Interviewer: How does a small helical binder grip a surface where leucines and prolines lie among arginines and polar groups? That is the problem posed by this site on FliL, a flagellar protein from Rhodospirillales.

The target sequence is: MNFYKSLAVAGGVTGTILGAVLLTGLMADQKMLLHDAELNRPQTLRIQAIPVRLGGYSLKYKRGTGDIVMLSVSVTVPGLKEKDLVCRLAPRLVSTVTNDVTIRYSDVDALRTDLTKTLPEHLRRRFNLALGGRLIQNVIVDKVEAGKLPPQSTCTDAP

The starting binder is: GEEEFQFVLYQVNNIIKELKSLIEIYRERRGERGISEEERERAEFLFRREIIILRNVQDLLRQLPEADEEELQEILREANRIQARAARPFR

Computed backbone of the complex, before any changes:
């Protein structure tokens, strides 16, 4: 094999190897970026059937009907890591809703009137205070139900 | 009455579930790779403290079957007071 044929073969093999290495690196980088984008997409959790007593219950003073109703809320968090951690601490969010809403509204009509007004932003702030970080991006109060108290609230993925 | 008992029972059990989750979170943080010694010592301290807090709430749970209505409200108030001392895991 003469010098020019050896150089041409070596150049072709080297170029093919370098091209394969560069392409593999670009595909690995793209896969990592897609994975990071999926991990950091906002996530929504639903916490269902949170019991609240309307009007508070003080040994000294009653300020409402004393009816027990159930709230369901949806919360938005920055990514999948935050979703897992917030769902594991859903019982703390349940306590926050139960304690805060109990003293806030005297009856079901007062609660229903405020479901889309001030309550969502108020709960967002209270949840973040209870968690110790700015993790809850948005709160929606999905519904208010009457009925029997369930054994426990549940934390589920929202569609 | 029975409705009041169930409402208090629900909330005390809910606080217990929260504390068990906190204990697990701090147990995991103790074993995380790459944390500083200060972070590990803090996680160890909080892990042990949250266990003590959990025992205090479990003592309240044991009082519920014999509680009258005024005692139910005292138990709930105390459970909420104890829960307010629980660590905030995102800080």
């Amino acid at each position: 094999m003469n010098f020019y044929k050896s150089l041409a073969v070596a150049g072709g093999v080297t170029g093919t190897i370098l091209g394969a290495v560069l392409l593999t690196g670009l595909m690995a980088d793209q896969k990592m970026l897609l994975h990071d984008a999926e991990l950091n997409r906002p996530q929504t959790l639903r916490i269902q059937a949170i019991p609240v007593r309307l009007g508070g219950y003080s040994l000294k003073y009653k300020r409402g009907t004393g009816d027990i109703v159930m709230l369901s809320v949806s919360v938005t968090v920055p990514g999948l890591k935050e979703k897992d951690l917030v769902c594991r601490l859903a019982p703390r969010l349940v306590s926050t809703v139960t304690n805060d809403v109990t003293i806030r509204y005297s009856d079901v009509d007062a609660l229903r009137t405020d479901l889309t007004k001030t309550l969502p932003e108020h709960l967002r702030r209270r949840f973040n205070l209870a968690l110790g970080g700015r993790l809850i991006q948005n709160v929606i109060v999905d519904k208010v139900e009457a009925g029997k108290l369930p054994p426990q609230s549940t934390c589920t993925d929202a569609p | 009455g029975e409705e009041e008992f169930q409402f208090v029972l629900y909330q005390v059990n809910n606080i217990i579930k929260e504390l068990k989750s906190l204990i697990e979170i701090y147990r995991e943080r103790r074993g995380e790779r790459g944390i500083s010694e200060e972070e590990r010592e803090r996680a160890e301290f909080l892990f042990r403290r949250e266990i003590i807090i959990l025992r205090n709430v479990q003592d309240l749970l044991r009082q519920l079957p014999e509680a009258d209505e005024e005692e139910l409200q005292e138990i709930l108030r105390e459970a909420n007071r104890i829960q307010a001392r629980a660590a905030r895991p995102f800080r």

Designer: It has to cover the greasy patches while accommodating the charges beside them. The binder's first helix runs along the site, helped by its third helix and terminal loop. All structures and outcomes here are computed, not measured.

Interviewer: What does K17->L do in the binder's first helix?

Designer: Predicted binding improves, and this becomes the best design so far. Lysine lies against target P91 and hydrogen-bonds to target Q152. Leucine gives up that bond but rests against both, suggesting that nonpolar cover suits this spot.

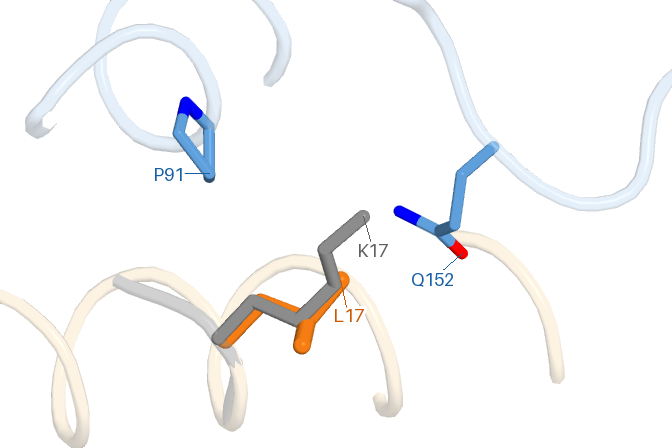
K17->L beside target P91 and Q152, with the old side chain gray, the new one orange and target residues blue. Dashes in these pictures mark polar contacts in a single prediction; the discussion ignores those that don't recur across predictions.

Interviewer: And R91->Q, at the binder's tail?

Designer: Predicted binding is about the same, so arginine stays. It leans on target G132, whereas glutamine only grazes target L131 and G132. That contact seems dispensable.

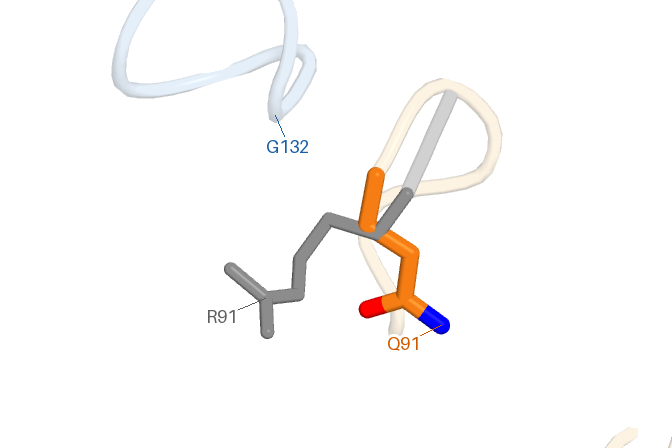
R91->Q near target G132.

Interviewer: What about A87->D + F90->R, both in the terminal loop?

Designer: The model sees little difference, and neither is kept. Binder residue 87 loses its backbone hydrogen bond to target R92. Residue 90 leaves target L85, L131 and L135 and puts a positive charge near R92. That sounds costly, but the binder shifts and its N13 gains a hydrogen bond to target Q152, perhaps compensating.

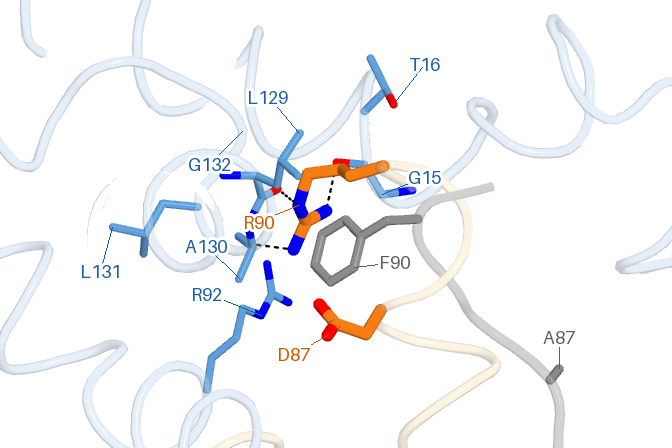
A87->D + F90->R with target R92 and L129 through G132.

Interviewer: How does L17->E + E24->M fare in the first helix?

Designer: It is less likely to bind, by the model, and is dropped. Glutamate at 17 keeps target P91 but loses Q152, while either residue at 24 only brushes target R88. Charge replacing nonpolar cover is a plausible cause, though the edits aren't separated.

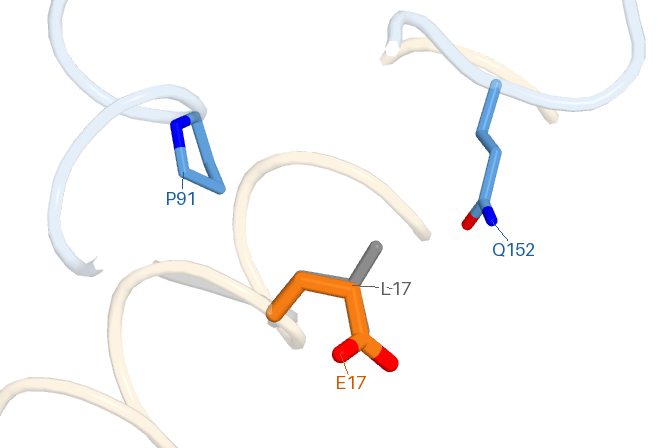
L17->E beside target P91 and Q152.

Interviewer: Suppose the step is F7->L + R91->Q, at opposite ends of the binder?

Designer: Predicted binding holds level, and the pair is set aside. Phenylalanine spans target P51, R53, I68 and T98, while leucine meets target L149 instead. Glutamine again loosens the tail's contact. Since that edit is neutral alone, a smaller hydrophobe seems tolerable at 7.

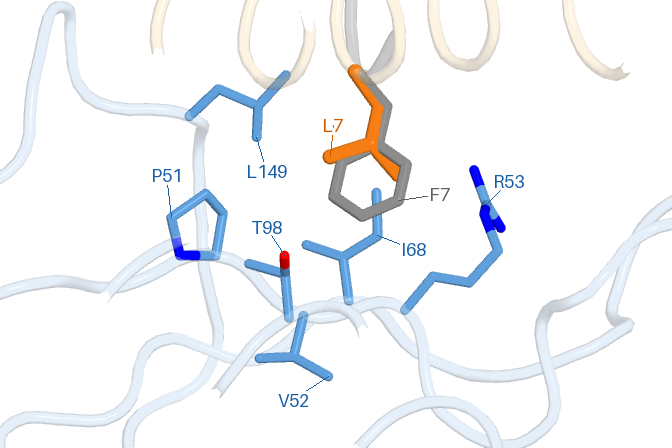
F7->L among target P51, R53, I68, T98 and L149.

Interviewer: What happens with Y10->F, which removes a hydroxyl from the first helix?

Designer: There is no real change in predicted binding, so tyrosine remains. Its hydrogen bonds to target S153 disappear, but phenylalanine still sits against target P51, P151 and Q152. The ring may matter more than the hydroxyl.

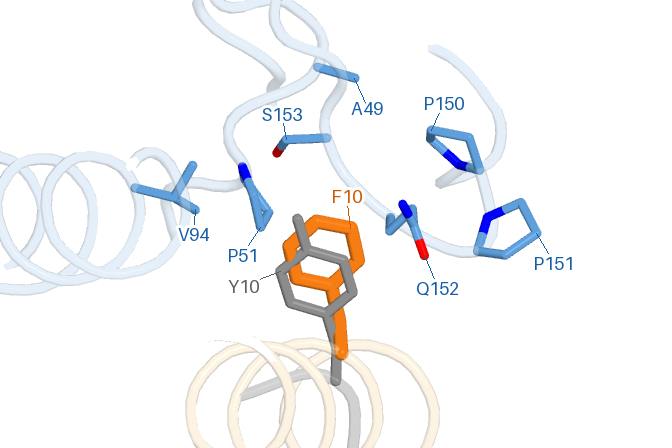
Y10->F amid target P51, P151, Q152 and S153.

Interviewer: And I25->T, farther along that helix?

Designer: Predicted binding is reduced, and isoleucine stays. It nestles against target L85 and L89, whereas the smaller, polar threonine hardly reaches L89. Binder S21 also loses its hydrogen bond to the backbone of target R88. Those leucines probably favor a greasy partner.

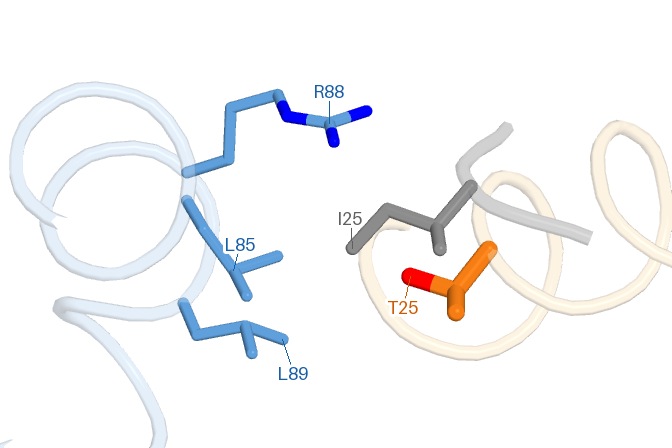
I25->T beside target L85, R88 and L89.

Interviewer: What does F90->M do in the loop?

Designer: The design is about as likely to bind, by the model, and the edit isn't kept. Methionine retains target L131 and L135 and trades L85 for G132, so a flexible hydrophobe can apparently stand in for the ring.

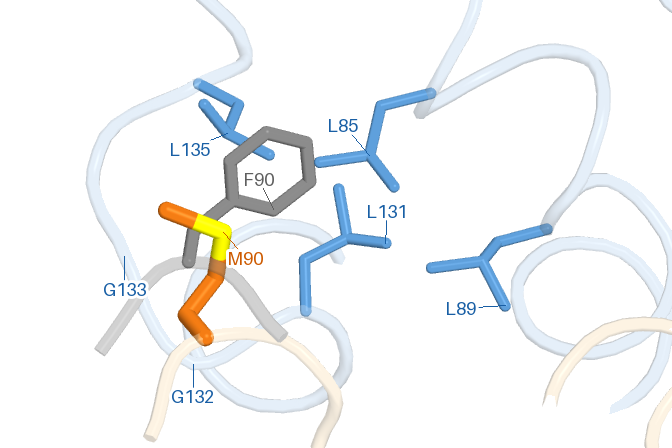
F90->M with target L85, L131, G132 and L135.

Interviewer: And F90->T?

Designer: Predicted binding is essentially unchanged, and phenylalanine remains. Threonine makes no lasting contact with the target, so the ring's snug fit among the leucines seems to count for less than it appears to.

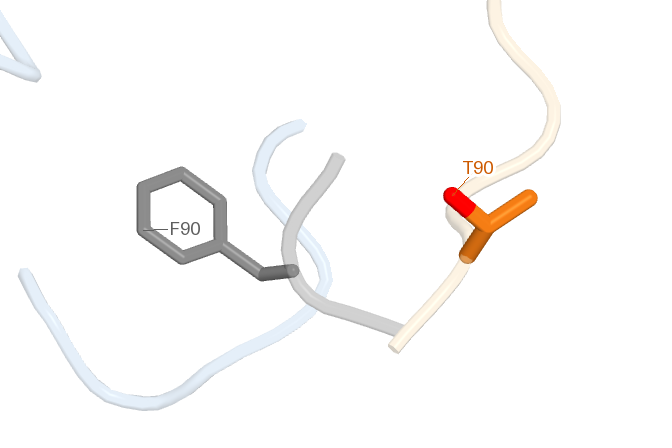
F90->T with the old binder laid onto the new pose and no target residue close enough to draw.

Interviewer: What comes of Y10->F + E18->D in the first helix?

Designer: This is more likely to bind, by the model, and both edits join L17 in the best design so far. The ring at 10 loses its hydrogen bonds but keeps its neighbors. Aspartate, like glutamate, touches target P91 and forms a salt bridge with target R92. Y10->F alone is neutral, which points to the shorter acid or the combination, though the contacts don't explain the gain.

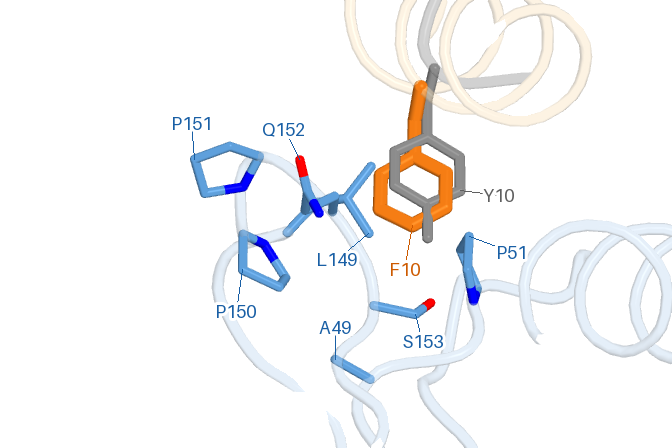
Y10->F with target P51 and L149 through S153.

Interviewer: What about the neighboring Q11->V?

Designer: It leaves predicted binding much as it is, and isn't adopted. Glutamine rests on target T98, which the shorter valine scarcely reaches, so this contact looks minor.

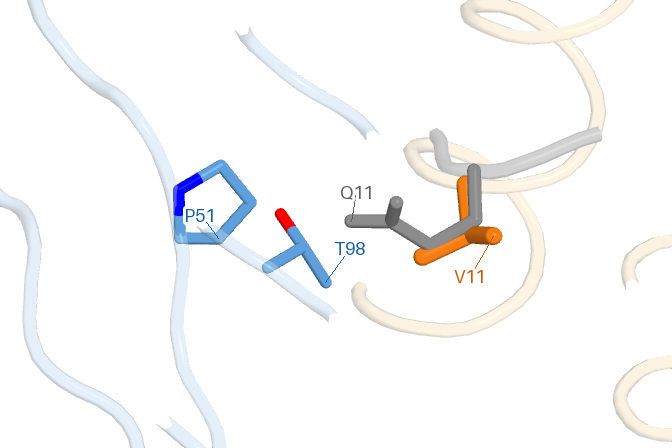
Q11->V near target P51 and T98.

Interviewer: How about R88->Q in the binder's own loop?

Designer: Predicted binding stays level, so arginine is retained. Glutamine keeps the contact with target G132 and adds a hydrogen bond to the backbone of target L129. That bond may merely replace one with water.

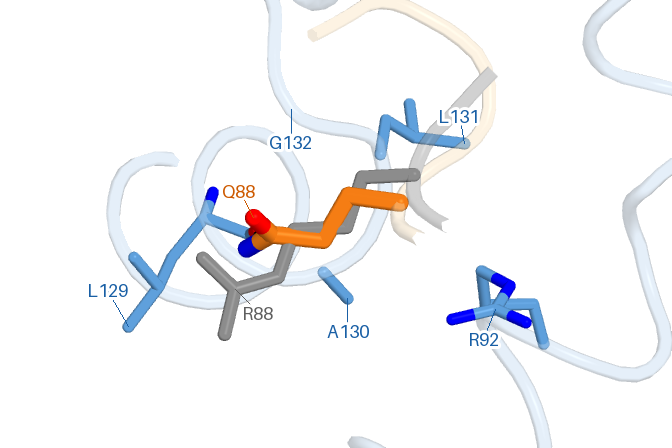
Binder R88->Q near target L129 and G132.

Interviewer: And I25->Y + A87->M, in the first helix and loop?

Designer: Predicted binding falls sharply, and both are discarded. Tyrosine loses isoleucine's contact with target L89 and only skims target R88. Methionine lies against target R92, but the backbone hydrogen bond is gone, as is the bond from binder N80 to target N99. Given the threonine result, I suspect position 25, but either edit could contribute.

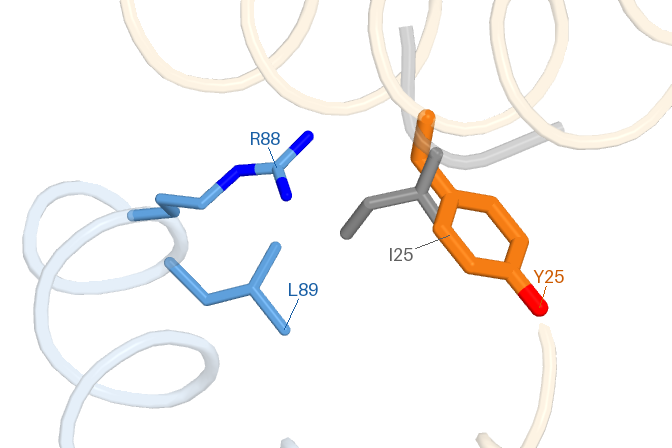
I25->Y beside target R88 and L89.

Interviewer: What does R88->H do in the binder's loop?

Designer: The prediction hardly moves, and the edit is left out. Histidine touches target G132 just as arginine does, so a full positive charge seems unnecessary.

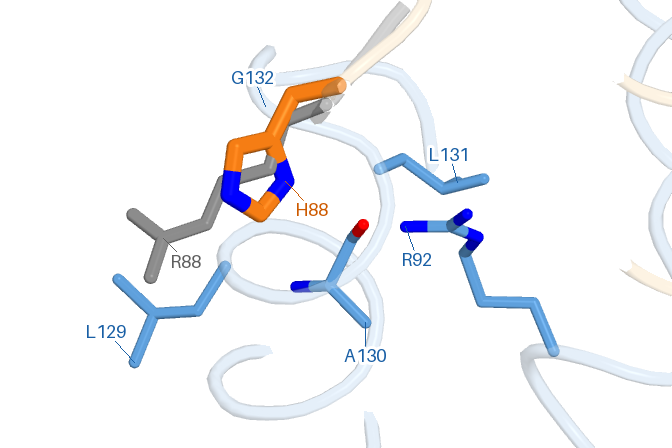
Binder R88->H near target L131 and G132.

Interviewer: What about F10->Y + N80->Q, in the first and third helices?

Designer: Predicted binding is comparable, and neither carries forward. Tyrosine restores the hydrogen bonds to target S153, and glutamine preserves asparagine's bond to target N99. This fits the idea that the hydroxyl is optional.

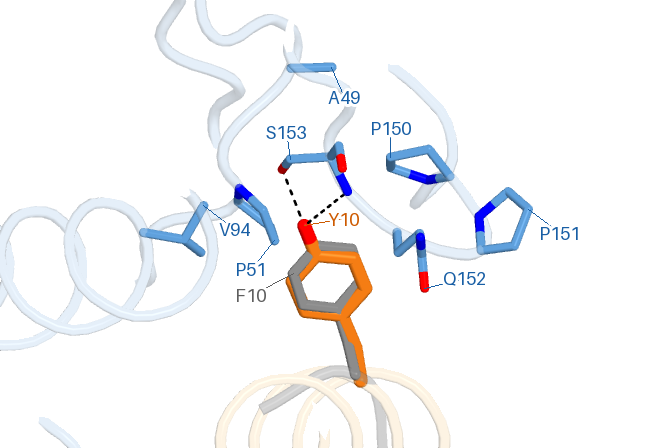
F10->Y with target P51, P150, P151, Q152 and S153.

Interviewer: And the charge reversal E69->R in the third helix?

Designer: No appreciable change in binding is predicted, so glutamate stays. In this design neither side chain holds a stable contact with the target, which probably explains the indifference.

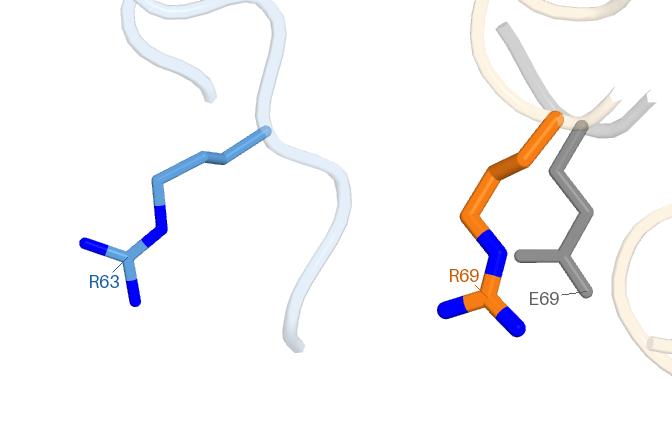
E69->R with target R63.

Interviewer: Which design is best overall?

Designer: The one carrying Y10->F + K17->L + E18->D. It is more likely to bind than the start, by the model, and its predicted interface is confident.

Its sequence is: GEEEFQFVLFQVNNIILDLKSLIEIYRERRGERGISEEERERAEFLFRREIIILRNVQDLLRQLPEADEEELQEILREANRIQARAARPFR

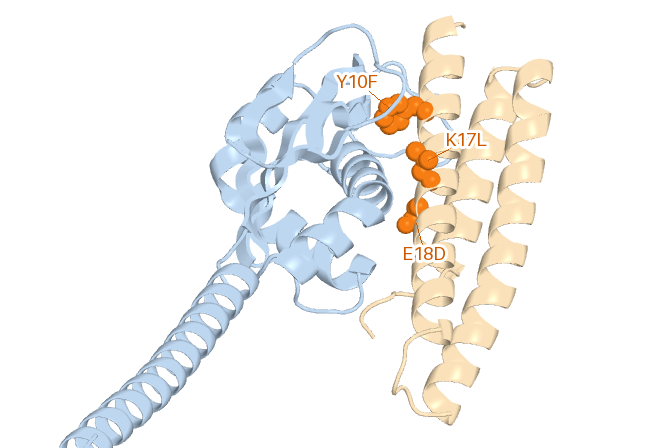
The final complex, with the target pale blue, the binder pale orange and the side chains that differ from the start as orange spheres.

Interviewer: What does this target want from a binder?

Designer: The predictions favor a first helix that alternates nonpolar cover with well-placed polar groups. That means a hydrophobe at binder position 7, an aromatic ring at 10 by target P51 and P151, leucine at 17 over target P91, and isoleucine at 25 against target L89. They also favor aspartate at 18 facing target R92, at least alongside F10.

Binder N14 and S21 supply hydrogen bonds, while E4 and E28 pair with target R53 and R88, though no edit tests their importance. Positions 11 and 69 and the loop's 88, 90 and 91 tolerate the substitutions tried, with no predicted gain. The predictions argue against a small polar residue at 25 and, less certainly because those edits come in pairs, against a bulky ring there or a charge at 17.